Researcher: A phenylalanine on a loop of acylphosphatase sits at the centre of this site, and a helical minibinder of 63 residues is set against it.

The target sequence is MNHSQRDCREPAAPPRSSMADLFSLDFEIFGLVTGVFFRMHAEQEAVRLGLVGWVKNTYHDTVVGQVQGPVDKVQEMREWLATKGSPFCRIDKAQFNNERPISKLEHEKFRISY

The starting binder is QLPKEQVFYFADQFYKRYDPANAARMKRLTRRRYPRNPQALLRYLRRKYPREFREFYRMGLGQ

How do they meet?

Modeller: Binder helices 1 and 4 surround that residue, target Phe37. Helix 1 also reaches target Phe88, and the binder's tail runs past target Arg39. All structures and outcomes here are a prediction model's expectations, and real binding may differ.

Researcher: The first trial is M59Q. Binder Met59, in helix 4, touches target Met40 and Ile112 and makes a backbone hydrogen bond to Arg39. What happens?

Modeller: The change is predicted to be damaging, so the starting design remains the reference, the best so far. No reliable pose emerges, though a polar amide may suit those nonpolar neighbours less well in this setting.

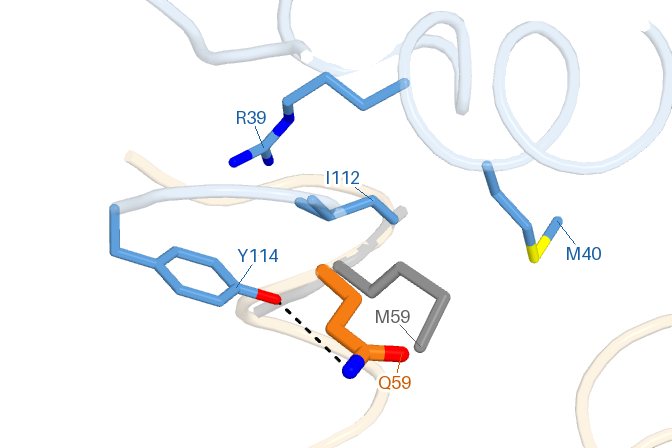
M59Q with target Arg39, Met40, Ile112 and Tyr114, showing the old side chain in gray, the new in orange and target residues in blue. Dashes in these pictures mark polar contacts in a single prediction; a bond that most other predictions lack is treated as absent in the text.

Researcher: What about R58Y with G62A? Binder Arg58, in helix 4, lies against target Tyr114. Its backbone bonds to target Arg39, and that of tail residue Gly62 to target Arg39 and Asn57.

Modeller: A predicted loss. Both positions keep their contacts, but binder Met59 leaves target Met40 and binder Gln63 switches partners. Neither change can be blamed individually.

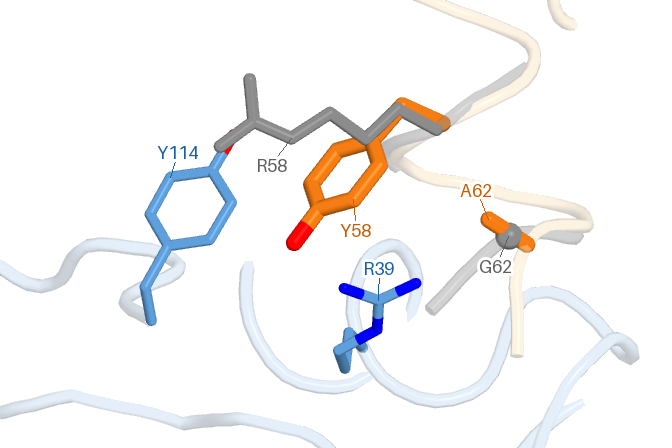
R58Y and G62A with target Arg39 and Tyr114.

Researcher: Next, M59Q is paired with G60T in helix 4. Binder Met59 touches target Arg39, Met40 and Ile112, while Gly60 bonds backbone to backbone with target Phe37.

Modeller: The pair is predicted to be strongly advantageous and becomes the reference. Binder Thr60 rests against target Phe37 and Met40 without the backbone bond, Gln59 keeps only target Ile112, and Gln63 loses its bond to target Thr58. Since M59Q alone is a predicted loss, threonine probably drives the gain, perhaps filling space that glycine leaves empty.

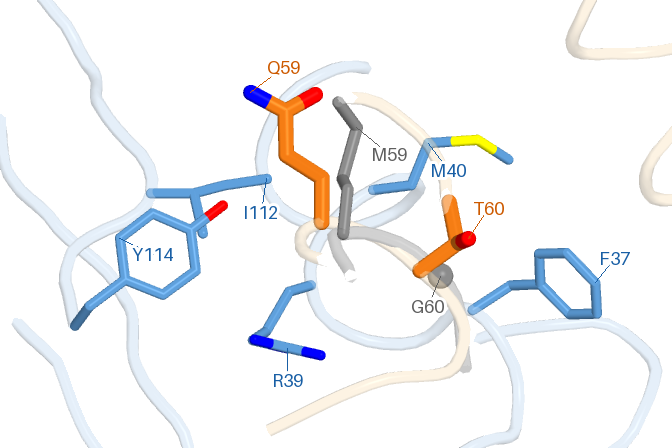
M59Q and G60T with target Phe37, Arg39, Met40, Ile112 and Tyr114.

Researcher: Binder Leu61, ending helix 4, leans on target Phe37. How does L61H fare?

Modeller: It is predicted to destabilize the complex greatly, and the binder cannot be placed with confidence. A polar ring may be a poor substitute for leucine's hydrocarbon surface.

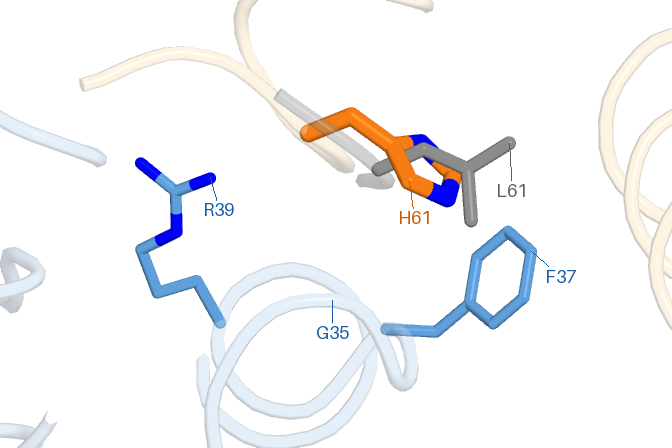
L61H with target Gly35, Phe37 and Arg39.

Researcher: Binder Phe10 meets target Phe37 from helix 1. What does F10W do?

Modeller: It brings a large predicted loss. Tryptophan still touches Phe37, and binder Tyr9 adds packing against target His41, so the contacts do not explain it.

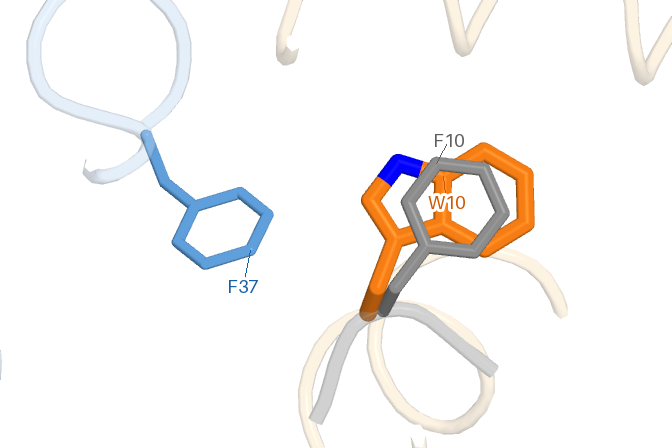
F10W with target Phe37.

Researcher: And E5P, where binder Glu5 in helix 1 lies against target Phe88?

Modeller: That is predicted to be damaging. Proline only grazes Phe88, probably because it lacks glutamate's reach, and it may also disturb the helix.

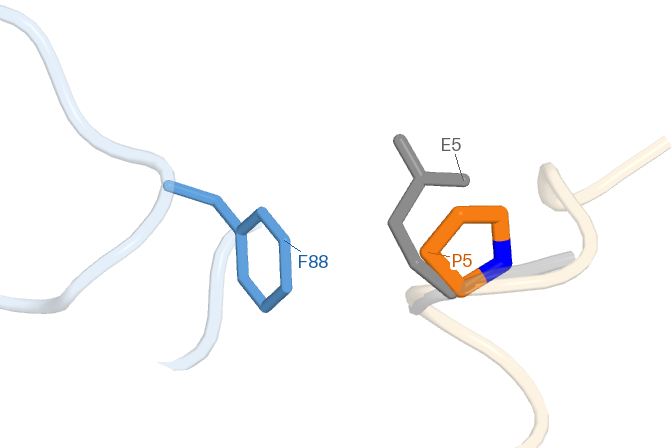
E5P with target Phe88.

Researcher: K4R and Y44A come together. Binder Lys4 in helix 1 and Tyr44 in helix 3 have no lasting contact with the target.

Modeller: They are predicted to be tolerated, with about the same result, and are not carried forward. The new residues also stay off the interface, which likely explains it.

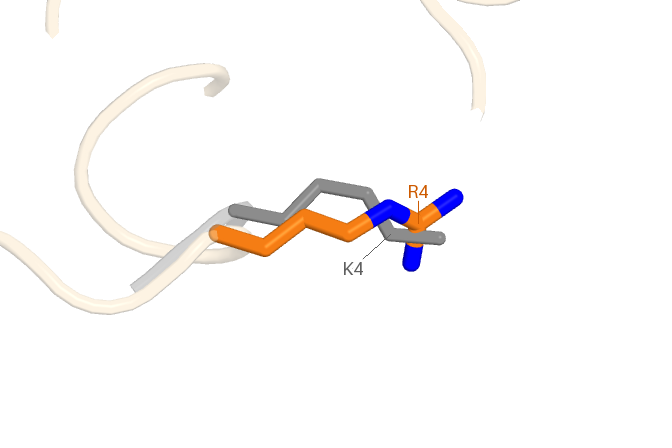
K4R, with no target residue near enough to be drawn.

Researcher: What of R58Q with L61E? Binder Arg58 contacts target Arg39 and Tyr114, and Leu61 touches target Phe37.

Modeller: Together they are predicted to be severely damaging, and no dependable pose results. A charge beside Phe37 could be costly, but the trial does not separate the changes.

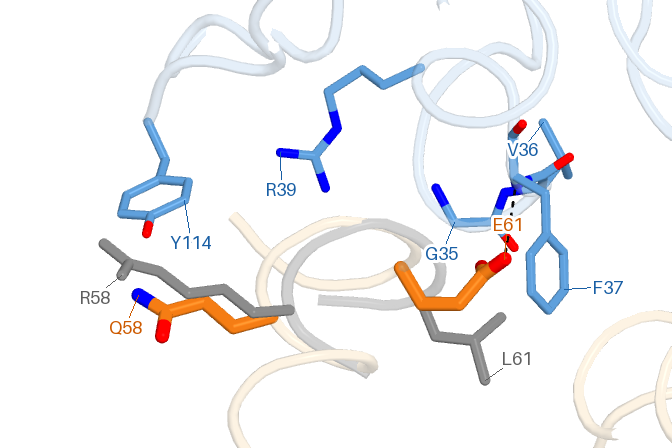
R58Q and L61E with target Gly35, Val36, Phe37, Arg39 and Tyr114.

Researcher: In the reference, the backbone of binder Gly62 bonds to target Arg39. What follows from G62D?

Modeller: It is predicted to stabilize the complex and joins M59Q and G60T in the reference. The Asp62 backbone bonds to target Arg39 and Asn57. Binder Gln63 gains contact with target Thr34 and a backbone bond to Asn57, and binder Thr60 now bonds backbone to backbone with target Phe37. Aspartate is less flexible than glycine and may settle the tail; no salt bridge appears.

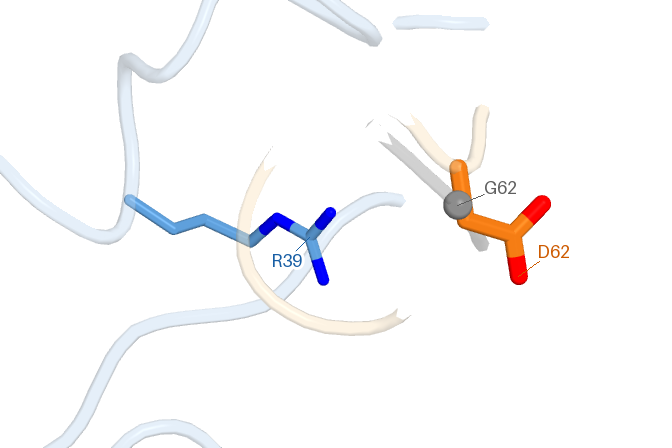
G62D with target Arg39.

Researcher: F10Y adds a hydroxyl to the binder ring that touches target Phe37. What is the result?

Modeller: A large predicted loss. Binder Tyr10 bonds to target His41 and the Val36 backbone, and touches Phe37, Met40, His41 and Phe88. But the pose shifts: binder Leu2 and Tyr57 reach target Phe37, while binder Tyr9 loses target Phe37 and His41, and binder Gln13 loses target Met40. Satisfying the hydroxyl may displace a better arrangement.

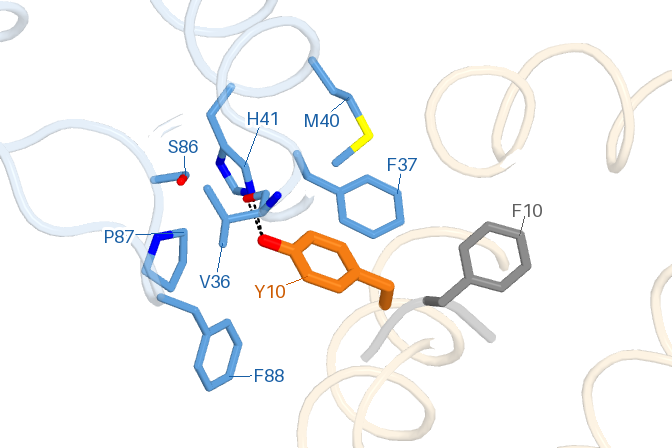
F10Y with target Val36, Phe37, Met40, His41, Ser86, Pro87 and Phe88.

Researcher: Take R58M with T60S. Binder Arg58 contacts target Arg39 and Tyr114, and Thr60 sits against target Phe37 and Met40.

Modeller: This pair is predicted to destabilize the complex markedly. Methionine preserves arginine's contacts, while serine keeps Phe37 but loses Met40. That gap may matter, though either change could contribute.

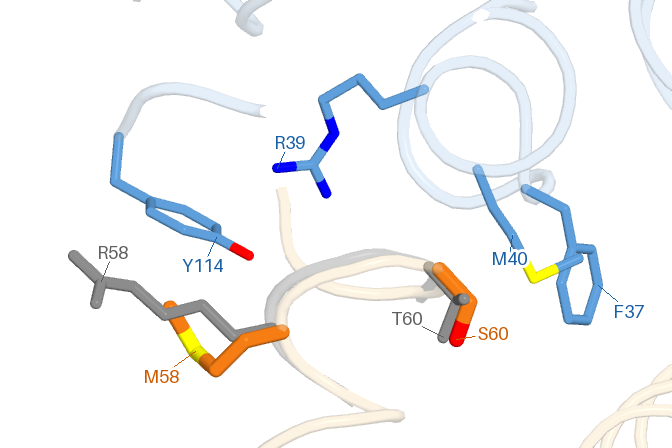
R58M and T60S with target Phe37, Arg39, Met40 and Tyr114.

Researcher: And R58M with L61I, replacing that same arginine and the binder leucine on target Phe37?

Modeller: The predicted loss is large. Both positions retain their partners, but binder Asp62 loses its bond to target Asn57, and binder Gln63 leaves target Thr34. Isoleucine's branching near the backbone might unsettle the tail, but its effect is not isolated.

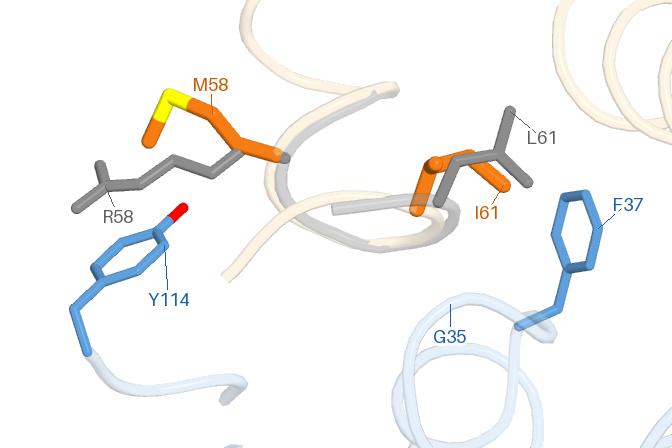
R58M and L61I with target Gly35, Phe37 and Tyr114.

Researcher: Binder Tyr9, in helix 1, touches target Phe37 and Phe88 and hydrogen bonds to His41. How about Y9M?

Modeller: It is predicted to be highly damaging. Methionine contacts target Phe37, Pro87 and Phe88 but makes no bond to His41, suggesting that nonpolar contact cannot replace tyrosine's ring and hydroxyl.

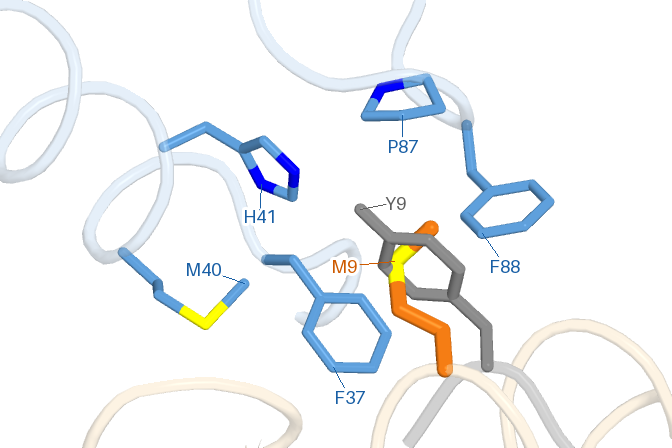
Y9M with target Phe37, Met40, His41, Pro87 and Phe88.

Researcher: L61F puts an aromatic ring where the binder's leucine meets target Phe37. What then?

Modeller: The change is predicted to destabilize the complex severely, leaving the pose uncertain. Both side chains are hydrophobic, so size and shape probably matter here too.

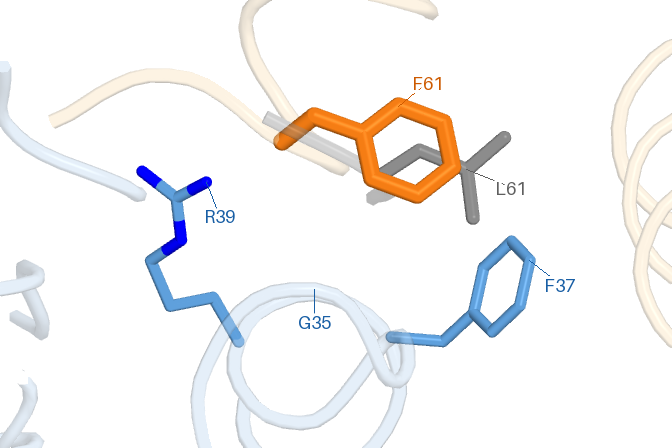
L61F with target Gly35, Phe37 and Arg39.

Researcher: Consider E5I with L61Y. Binder Glu5 touches target Phe88, and Leu61 touches target Phe37.

Modeller: They give a large predicted loss, with no trustworthy placement. Tyrosine may fit poorly, like the other rings at binder position 61, but the share due to E5I is unknown.

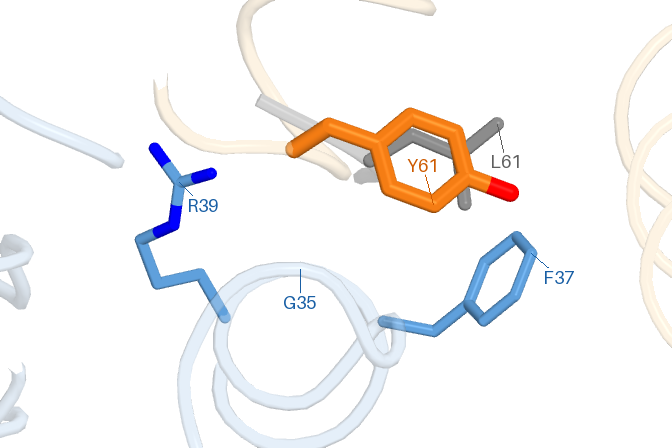
L61Y laid onto the earlier design's pose, with target Gly35, Phe37 and Arg39.

Researcher: What does T60S do alone? Binder Thr60 has its backbone bond to target Phe37 and rests on Phe37 and Met40.

Modeller: It is predicted to be strongly damaging. Serine keeps the bond and the Phe37 contact but loses Met40. It lacks only threonine's methyl group, so that methyl probably supplies important packing.

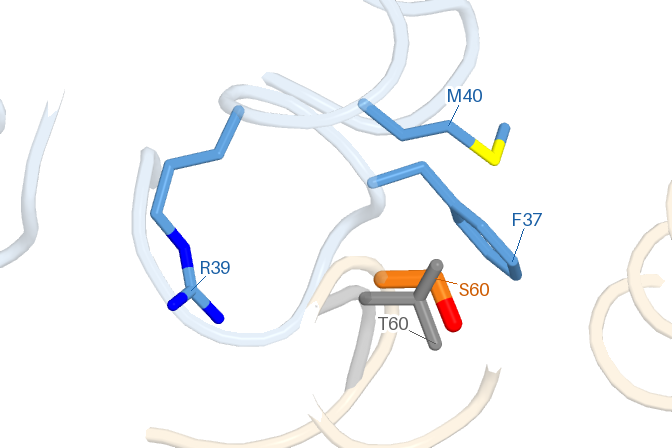
T60S with target Phe37, Arg39 and Met40.

Researcher: And Y9L with L61S? Both original binder residues touch target Phe37, and Tyr9 also contacts target Phe88 and His41.

Modeller: A large predicted loss, with a pose too uncertain to read. Both side chains shrink, which may leave Phe37 poorly covered, but their effects cannot be told apart.

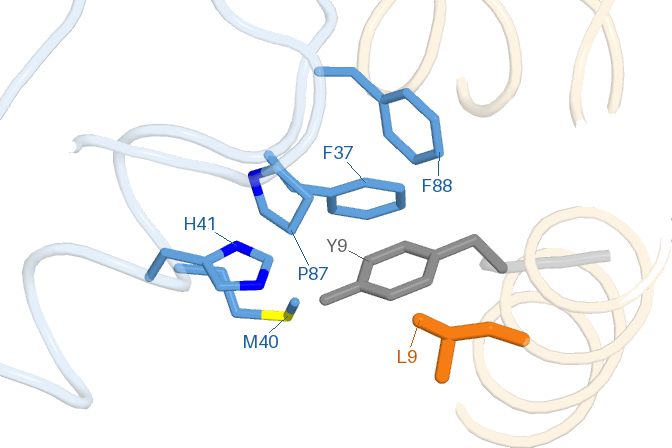
Y9L with target Phe37, Met40, His41, Pro87 and Phe88.

Researcher: F10L swaps the binder ring against target Phe37 for an aliphatic side chain. How does it fare?

Modeller: It is predicted to destabilize the complex greatly. Leucine still touches Phe37 and binder Leu61 gains target Gly35, but binder Gln63 loses target Thr34 and Asn57. Phenylalanine's particular shape may help seat the whole binder.

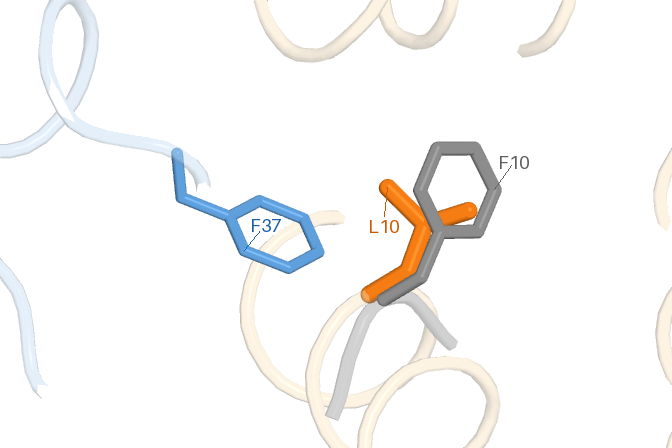
F10L with target Phe37.

Researcher: Which design comes out best overall?

Modeller: The one carrying M59Q, G60T and G62D, a large predicted gain over the start, with a confidently modelled interface.

Its sequence is QLPKEQVFYFADQFYKRYDPANAARMKRLTRRRYPRNPQALLRYLRRKYPREFREFYRQTLDQ

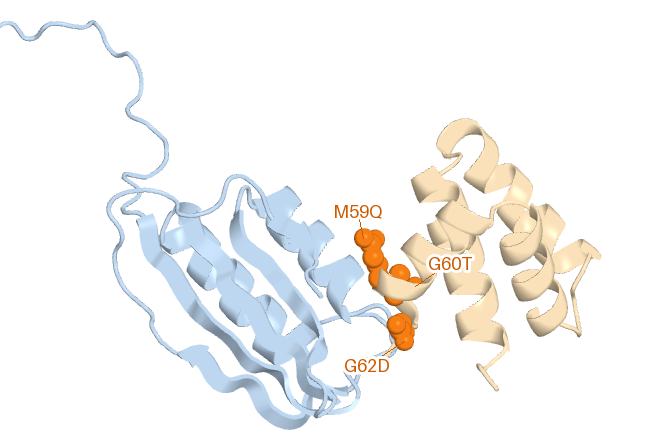
The final complex, with the target pale blue, the binder pale orange and the side chains that differ from the start as orange spheres.

Researcher: So what does this target want from a binder?

Modeller: The predictions favor a close fit around target Phe37, made by binder Tyr9, Phe10, Thr60 and Leu61. Position 9 suits a ring that can hydrogen bond to target His41, position 10 a plain phenyl ring, position 60 a small branched side chain reaching target Met40, and position 61 leucine. At the edges, they favor binder Asp62, with its backbone bonded to target Arg39 and Asn57, and Glu5 over proline beside target Phe88. Binder Arg58 is only changed in pairs, so its needs are unresolved.

They argue against serine at binder position 60, rings or polar groups at 61, methionine at 9, and larger, smaller or hydroxylated replacements at 10, even where these add contacts.